# Reading an antibody interface on a RidA family protein

The starting design is an antibody Fv set against the helices and neighbouring loops of a RidA family protein. Every structure and outcome here comes from computation rather than experiment.

Target: MTHALINPDGLHDPVPFGYSHTAVVPAGTELVLIAGQYGSGPDGAVVSTDFTEQVKQAFFNVGVALAAHGLDLGHVVQLRTYVVNHDVSKLGPIAEAVREGWGANPPTQTLIGVASLAAPDVLFEVEALAARP

Starting design: VH: EVQLVESGGGLVKPGGSLKLSCAASGFDFDKSSMSWVRQSPEKRLEWVATIGADGSDTYYPDSVKGRFTISRDNAKNTLYLQMSSLRSDDTAIYYCTRNVYYGFILGYWGQGTILTVSS VL: DIVVTQSPKFMSTSAGDRVSITCKARQDISIYLNWYQQKPGQSPKLLIYRASYRATGVPDRFTGSGSGTDFTLTISSVQSEDVADYFCQQDRNYQVTFGAGTKLELK

Predicted complex (target, then binder):
């Protein structure tokens, strides 16, 4: 059983902004929790100083974490994105990365602007909650 | 185990049309992006098309744009490639592939189906 | 399209040797470079992704390295089962291009 995404008529259309309003996960569904992923390469250092490149790598790292459990990005029901020194210029790259991963059916998401993350060169982090059908 | 089985290849005259199919099993098909890649008689690999998990986004190189259409039926776990206006240089083995992780990483490949475009 | 160029086109080596195959991109592709192995009569198989990650089941003797425009696949001690064609592939910016391939043979 796959989770269901529902965007109620009483709320704005969230899909162009890269998220869905609600996700229903059936009782008894196994949940896979994915710790925040940043734009790290194999040695733990960020792969780039560029914000957009860190976003892409962070979502790639979510995909790797999911694959360890036999899951794909489509199993993600919830994202949380953390953006150092957020401003509106950061919205486009994030929305595009989400569109690449999920098309017209993005997970729920909260974007949070933060002062800093675990290391000074980390500009973006994403955590995810996935559901195994 | 992941299985991808292509079918529908054959001999077609230039200008003709053909539709390829790929039956998928061993993974949640509707959760994965999928691609078609072809290999010429000279063994060169060329990406042909990619489709997102829900079917809403499609991507093509210029060499096939406007002539080829990738599609999917998630209820039947089947990927398709509709080809039209075929040319001799479309002659190749066509592989169904499953994208993995994020982006266009081709993690699993079928056995391929042969298309020959010849007079 | 982002052109990637492989060298050498052909390599003949002895079992146990260390070999390297290079892939050069005409422009910066960061780490968006994947390697595939195609044994005779078989479909391609993912070997290395994102420049340096080893796919499941790939032996430790295969390593990938590089970033930007210059990438290398290294086989630290060639085995008889490594006889194959090897292809690099970039996937930056929603586009996919492959190198022309490198044929590895044993003497």
């Amino acid at each position: 059983m796959t989770h269901a995404l529902i965007n109620p008529d009483g709320l704005h259309d969230p899909v162009p902004f890269g998220y869905s309003h609600t996700a229903v996960v059936p009782a008894g569904t196994e949940l896979v929790l994915i710790a925040g992923q940043y734009g790290s390469g194999p040695d733990g250092a960020v792969v780039s100083t560029d914000f957009t490149e860190q976003v892409k790598q962070a979502f790639f790292n979510v995909g790797v974490a999911l694959a360890a459990h036999g899951l794909d990005l489509g199993h993600v029901v919830q994202l949380r994105t953390y953006v150092v020194n957020h401003d509106v210029s950061k919205l486009g790259p994030i929305a595009e990365a989400v569109r690449e991963g999920w098309g017209a059916n993005p997970p729920t998401q909260t974007l949070i602007g933060v002062a800093s993350l675990a290391a000074p060169d980390v500009l973006f982090e994403v955590e995810a909650l996935a559901a195994r059908p | 185990e992941v299985q991808l089985v292509e079918s529908g290849g054959g001999l077609v005259k230039p200008g003709g049309s053909l539709k390829l199919s790929c039956a998928a099993s061993g993974f949640d098909f509707d959760k994965s992006s999928m691609s078609w890649v072809r290999q010429s008689p000279e063994k060169r690999l060329e990406w042909v098309a990619t489709i997102g998990a829900d079917g809403s986004d499609t991507y093509y190189p210029d060499s096939v744009k406007g002539r080829f259409t990738i599609s999917r039926d998630n209820a039947k776990n089947t990927l398709y490639l509709q080809m039209s206006s075929l040319r001799s240089d479309d002659t190749a083995i066509y592989y169904c592939t499953r994208n993995v992780y994020y982006g266009f990483i081709l993690g699993y490949w079928g056995q391929g189906t042969i298309l020959t475009v010849s007079s | 399209d982002i052109v990637v160029t492989q060298s050498p086109k052909f390599m003949s080596t002895s079992a146990g040797d260390r070999v390297s195959i290079t892939c050069k991109a005409r422009q910066d592709i960061s780490i968006y470079l994947n390697w595939y192995q195609q044994k005779p009569g078989q479909s391609p198989k993912l070997l290395i992704y994102r420049a340096s990650y080893r796919a499941t089941g790939v032996p430790d003797r295969f390593t990938g390295s590089g970033s930007g425009t210059d990438f290398t696949l290294t086989i630290s001690s060639v085995q008889s089962e490594d006889v194959a064609d090897y292809f690099c592939q970039q996937d930056r910016n929603y586009q996919v291009t492959f190198g022309a391939g490198t044929k590895l043979e044993l003497k």

Binder residues are marked HC (heavy chain) or LC (light chain) and numbered sequentially along each chain; unmarked residues are the target's. HC Y101 and HC Y102, in CDR-H3, lie against a largely nonpolar helical surface around F60. Around them, CDR-H1 meets D72 and H75, CDR-H2 reaches R99 and A104, and the light chain spans E53, F60 and E100.

Each variant is compared with the reference, the best design so far.

## 1. HC D28N and HC Y101D

Consider HC D28N with HC Y101D. Does the pair raise, lower or preserve binding? It sharply lowers predicted binding.

In the reference, HC D28 hydrogen-bonds to H75, and HC Y101 covers F60, G63, V64 and A67. The variant has no reliable pose. A charge on that nonpolar patch is probably costly, though either replacement could be responsible.

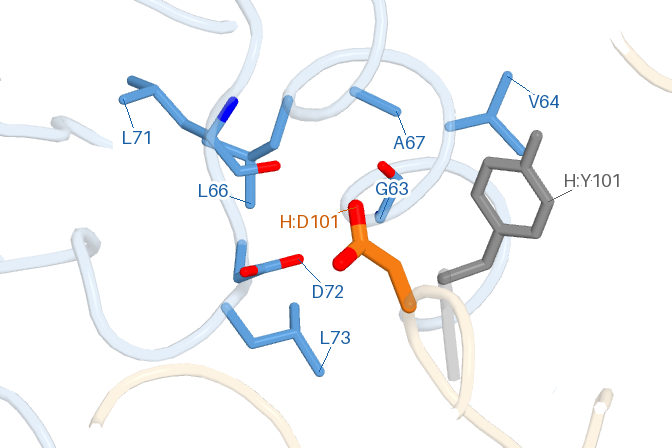
HC Y101D overlaid on the reference pose near G63, V64 and A67, with the old side chain gray, the new one orange and target residues blue. The close-ups each come from a single predicted structure, whose polar contacts are dashed; the discussion ignores those that don't recur across predictions.

## 2. HC S56F and HC F104L

Does the variant with HC S56F and HC F104L lose affinity? Yes, the predicted loss is large.

HC S56 hydrogen-bonds to the A104 backbone, while HC F104 only grazes E100. The variant cannot be placed with confidence. Phenylalanine lacks serine's hydroxyl, which may matter, but the leucine could also disturb CDR-H3.

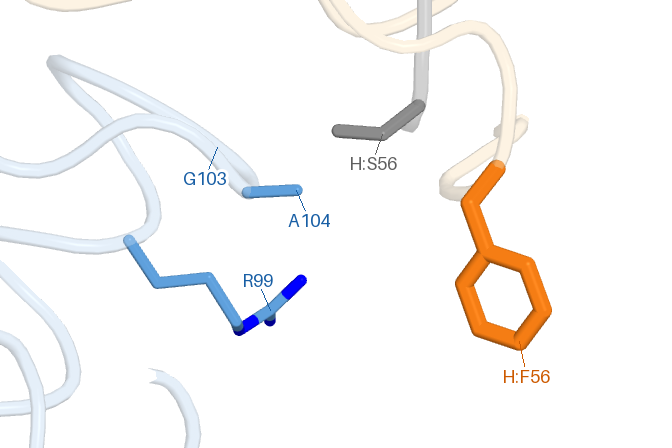
HC S56F beside R99, G103 and A104.

## 3. HC G103S and LC R92I

Do HC G103S and LC R92I leave binding intact? No, modelled binding is badly impaired.

HC G103 brushes E100, and LC R92 forms a salt bridge with E53. No dependable pose emerges. Isoleucine cannot pair with an acid, and serine may restrict a loop shape that glycine allows.

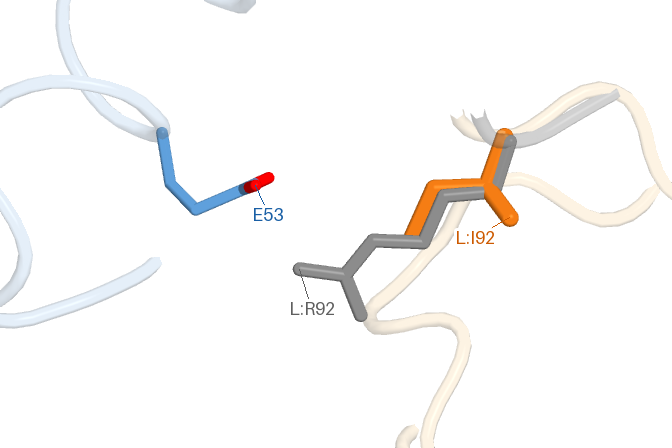
LC R92I overlaid on the reference pose beside E53.

## 4. HC K31A and LC S30G

Claim: the variant with HC K31A and LC S30G binds better than the reference. Agree or disagree? Agree, it is predicted to bind better, and it becomes the reference.

HC K31 in CDR-H1 touches T2, G74 and H75; alanine keeps only G74. LC S30 skims E53, whereas glycine makes no lasting contact. Fewer contacts hardly explain a gain. Perhaps a short side chain fits more easily beside G74, but neither replacement is tested alone.

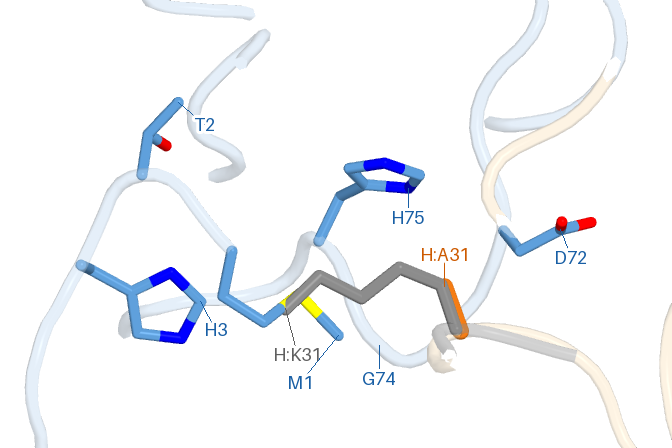
HC K31A near T2, G74 and H75.

## 5. HC S32P

Should HC S32P go into the affinity-maturation round? No, it is expected to undermine binding severely.

This CDR-H1 serine hydrogen-bonds to D72. Proline has no donor to offer and constrains the backbone, either of which could explain why the pose becomes uncertain.

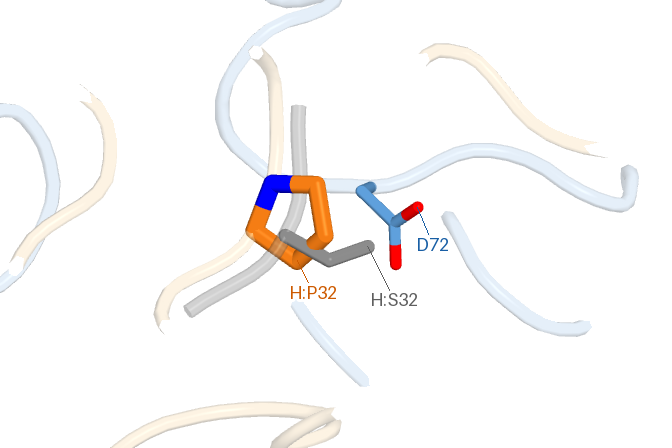
HC S32P beside D72.

## 6. LC Y53D

Consider LC Y53D. Does binding rise, fall or hold? The prediction is a steep fall.

The tyrosine, in CDR-L2, rests against P42 and F60. With aspartate, no convincing complex forms in the model. A short, charged group is probably a poor substitute for a ring against these nonpolar side chains.

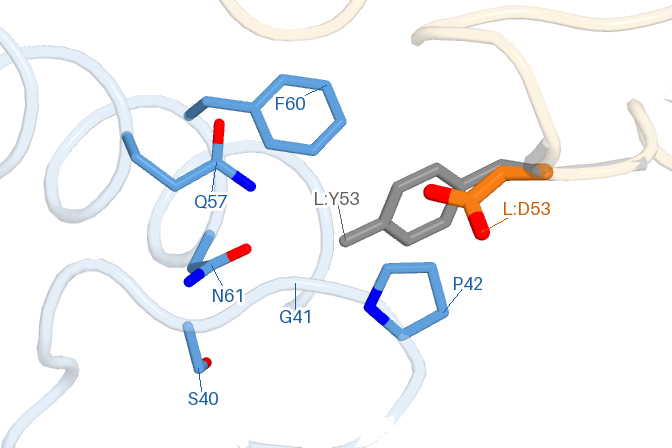
LC Y53D overlaid on the reference pose near P42, Q57 and F60.

## 7. HC S32Y

Does the HC S32Y variant lose affinity? Yes, computed affinity drops heavily.

Tyrosine keeps a hydroxyl but holds it much farther from the backbone, and the pose is unresolved. Together with the proline result, this suggests that D72 needs a small hydrogen-bond donor here.

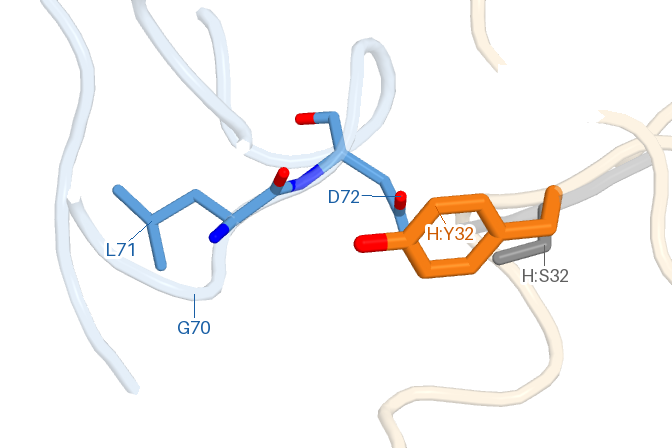
HC S32Y overlaid on the reference pose near L71 and D72.

## 8. HC D28N and HC A31L

Do HC D28N and HC A31L leave binding intact? No, predicted binding is far weaker.

HC D28 bonds to H75, and HC A31 sits against G74. The variant's placement is uncertain. Asparagine removes a charge beside the histidine, while leucine adds bulk beside the glycine; their effects cannot be separated.

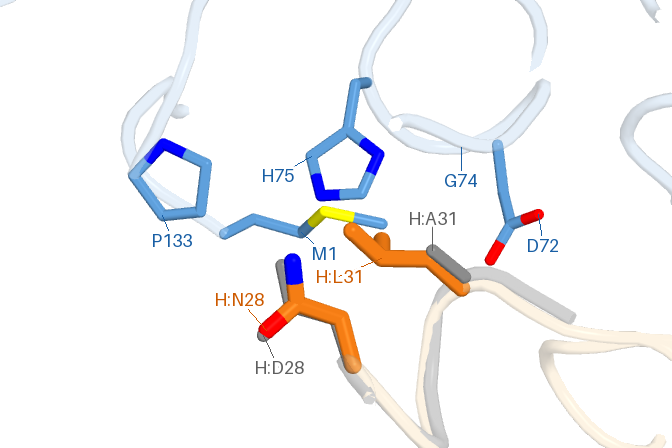
HC A31L and HC D28N overlaid on the reference pose near G74 and H75.

## 9. HC S56E and HC Y101L

Claim: HC S56E with HC Y101L makes a better binder. Agree or disagree? Disagree; it is modelled as much worse.

No trustworthy pose remains. Glutamate cannot donate a hydrogen bond to A104 as serine can. Leucine is nonpolar, but may cover less of the stretch from F60 to A67 than tyrosine does.

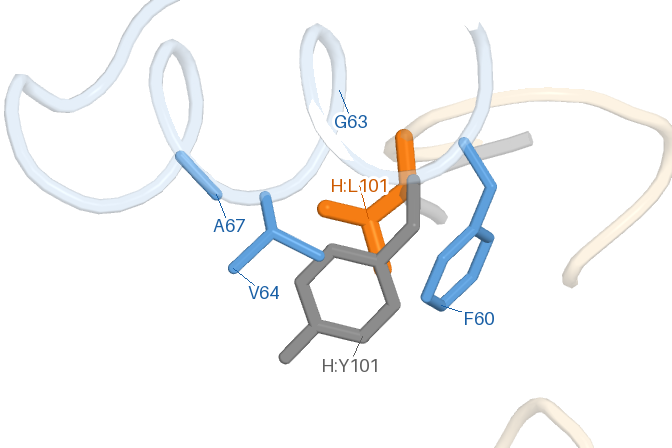
HC Y101L with F60, G63, V64 and A67.

## 10. HC Y102L and LC Y94G

Should HC Y102L and LC Y94G go forward? No, they are predicted to weaken binding greatly.

HC Y102 nestles among F59, F60, L73, A97 and E100 and hydrogen-bonds to the A97 backbone. LC Y94, in CDR-L3, bonds to E100. Both rings and both hydroxyls disappear, which plausibly explains the lack of a settled pose.

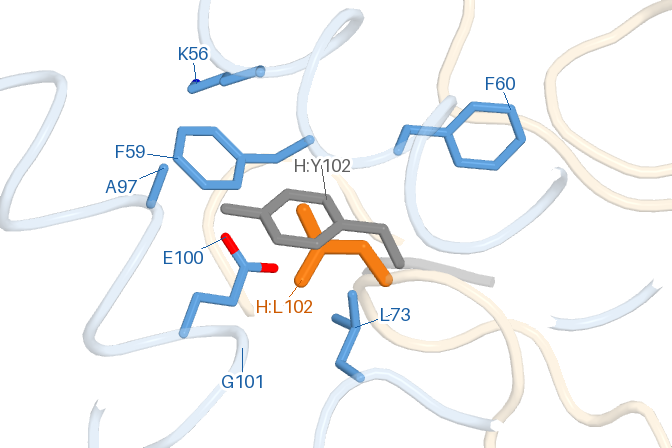
HC Y102L among F59, F60, L73, A97 and E100.

## 11. HC A31K and LC R92K

Consider HC A31K with LC R92K. Is binding raised, lowered or preserved? It is strongly lowered in the prediction.

The restored HC K31 touches H75 as well as G74, LC K92 keeps the salt bridge with E53, and HC Y102 gains contact with G101. These contacts do not explain the loss. It would fit a preference for a small residue at HC 31, without proving one.

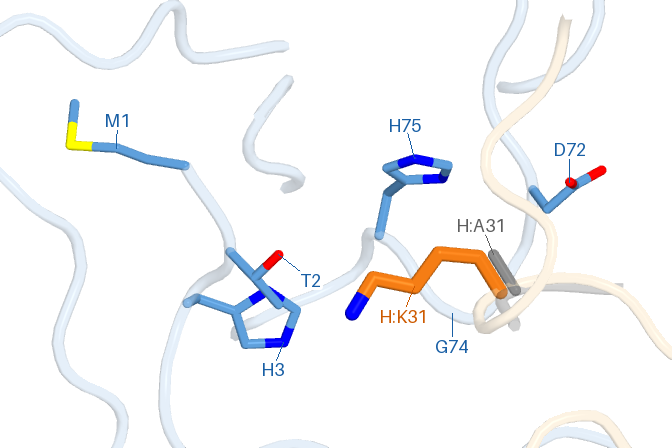
HC A31K near G74 and H75.

## 12. HC A31Q and HC Y102W

Does the variant with HC A31Q and HC Y102W lose affinity? Yes, a major loss is predicted.

The model finds no secure pose. Glutamine lengthens the side chain facing G74. Tryptophan stays aromatic, but may crowd the space by F59 and F60, and it lacks tyrosine's hydroxyl for bonding to A97.

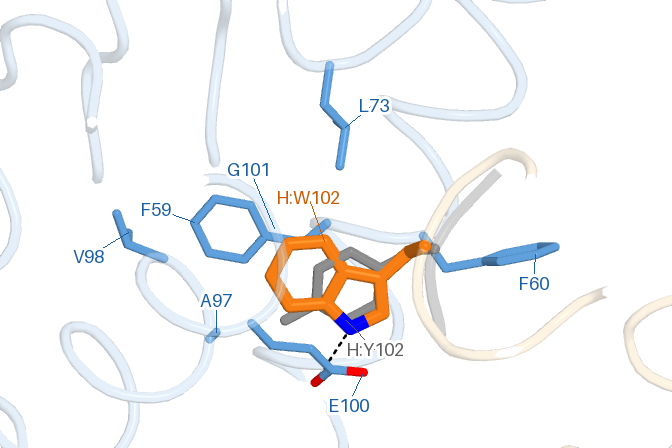
HC Y102W among F59, F60, A97 and E100.

## 13. HC D28S and HC Y101M

Do HC D28S and HC Y101M leave binding intact? No, computed binding suffers greatly.

Serine may not reach H75, and flexible methionine offers no flat ring to the F60 helix. The pose is again doubtful. Every replacement at these two positions has accompanied a loss, but always with a second change.

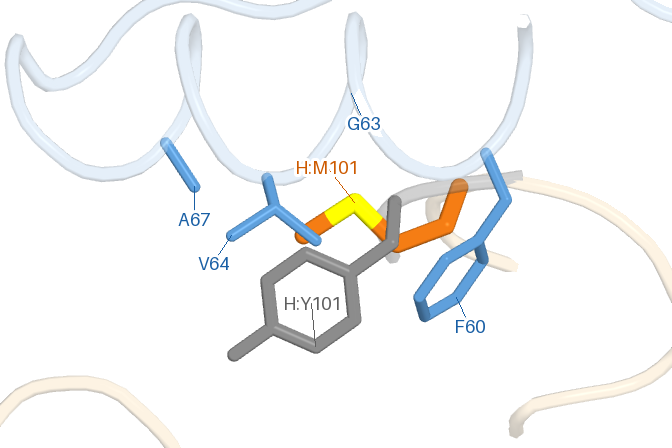
HC Y101M with F60, G63, V64 and A67.

## 14. LC Y53K

Claim: LC Y53K binds better than the reference. Agree or disagree? Disagree; it is expected to bind far worse.

Like aspartate, lysine yields no credible pose. Since both charges fare badly on their own, the likely need is an uncharged, ring-like surface against P42 and F60.

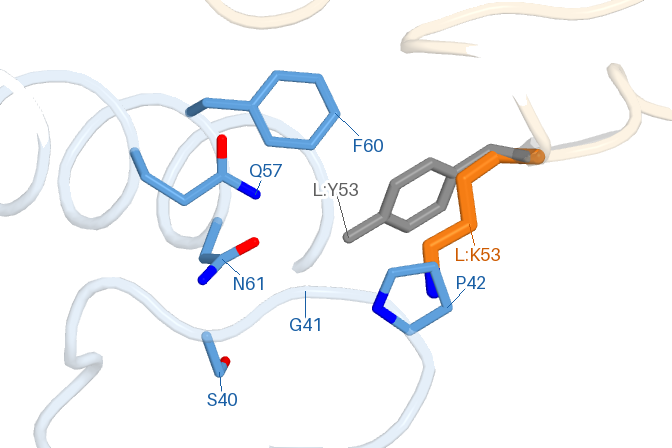
LC Y53K overlaid on the reference pose near P42, Q57 and F60.

## 15. LC R92K and LC Y94R

Should LC R92K and LC Y94R go into the maturation round? Yes, they boost predicted binding, and this variant becomes the reference.

LC K92 preserves the salt bridge with E53. LC R94 stays against E100, exchanging tyrosine's hydrogen bond for a salt bridge, while HC Y102 gains G101 and loses L73. Better charge pairing is a plausible cause, though not isolated. LC R92K also appeared in variant 11, so its effect seems to depend on what accompanies it.

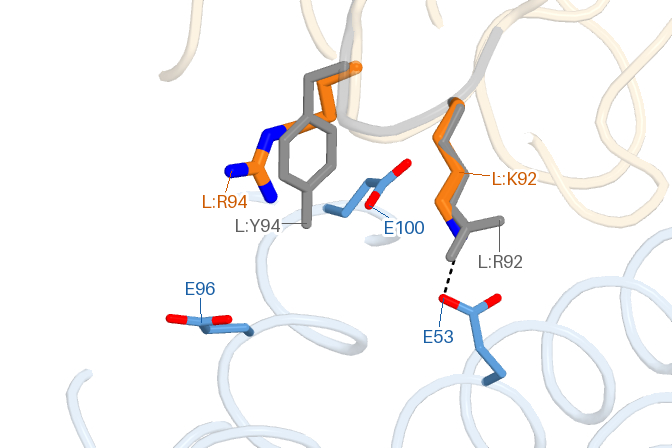
LC Y94R and LC R92K with E53, E96 and E100.

## 16. HC A31N and LC R50M

Consider HC A31N with LC R50M. Does binding rise, fall or hold? Modelled binding falls a long way.

In the current reference, HC A31 lies against G74 and H75 and shares a backbone hydrogen bond with G74; LC R50 leans on F60. The variant has no well-defined pose. Asparagine may upset that close approach, and methionine lacks the flat, charged group that lets arginine stack on a ring.

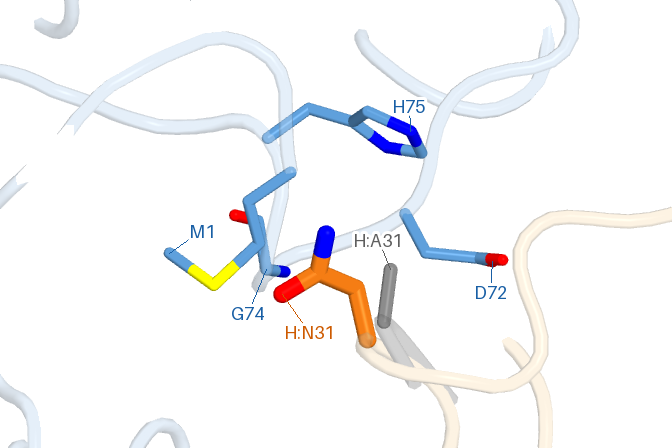
HC A31N overlaid on the reference pose near G74 and H75.

## 17. LC I31N

Does the LC I31N variant lose affinity? No, it gains predicted affinity and becomes the reference.

This CDR-L1 isoleucine makes only glancing contact with V47 and Q57. Asparagine hydrogen-bonds to Q57. The gain belongs to this single replacement, probably because an amide suits a glutamine neighbour better than a loosely fitted hydrocarbon does.

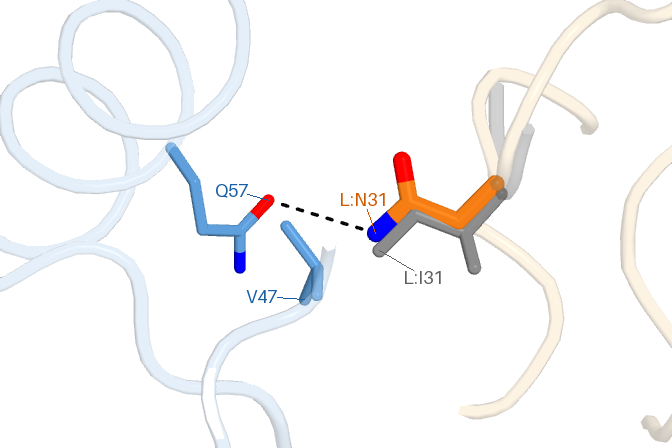
LC I31N beside V47 and Q57.

## What the target wants

Variant 17 is the best design overall, carrying HC K31A and LC S30G, I31N, R92K and Y94R. It is predicted to bind far better than the start, with a confidently modelled interface.

Final design: VH: EVQLVESGGGLVKPGGSLKLSCAASGFDFDASSMSWVRQSPEKRLEWVATIGADGSDTYYPDSVKGRFTISRDNAKNTLYLQMSSLRSDDTAIYYCTRNVYYGFILGYWGQGTILTVSS VL: DIVVTQSPKFMSTSAGDRVSITCKARQDIGNYLNWYQQKPGQSPKLLIYRASYRATGVPDRFTGSGSGTDFTLTISSVQSEDVADYFCQQDKNRQVTFGAGTKLELK

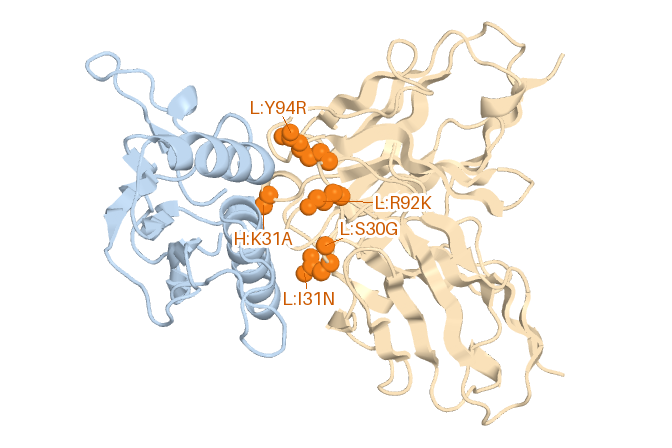
The final complex, with the target pale blue, the binder pale orange and side chains that differ from the start as orange spheres.

The predictions favor tyrosines around F60, at HC 101, HC 102 and LC 53. The evidence is cleanest for LC 53, which is replaced alone and also bonds to Q57 in the final model. LC Y49, LC R50 and HC I105 complete the cover over F60.

Around that centre, they favor matched polar partners: HC D28 for H75, HC S32 and HC R98 for D72, HC S56 for A104, HC D57 for R99, and LC N31 for Q57. Positive side chains at LC 92 and LC 94 suit E53 and E100, although the final model shows LC R94 touching E100 without the salt bridge. Alanine appears to suit HC 31, close to G74.

They disfavor charge at LC 53 and proline or bulk at HC 32. Less certainly, because those replacements come in pairs, they disfavor enlarging HC 31 or giving up the CDR-H3 tyrosines.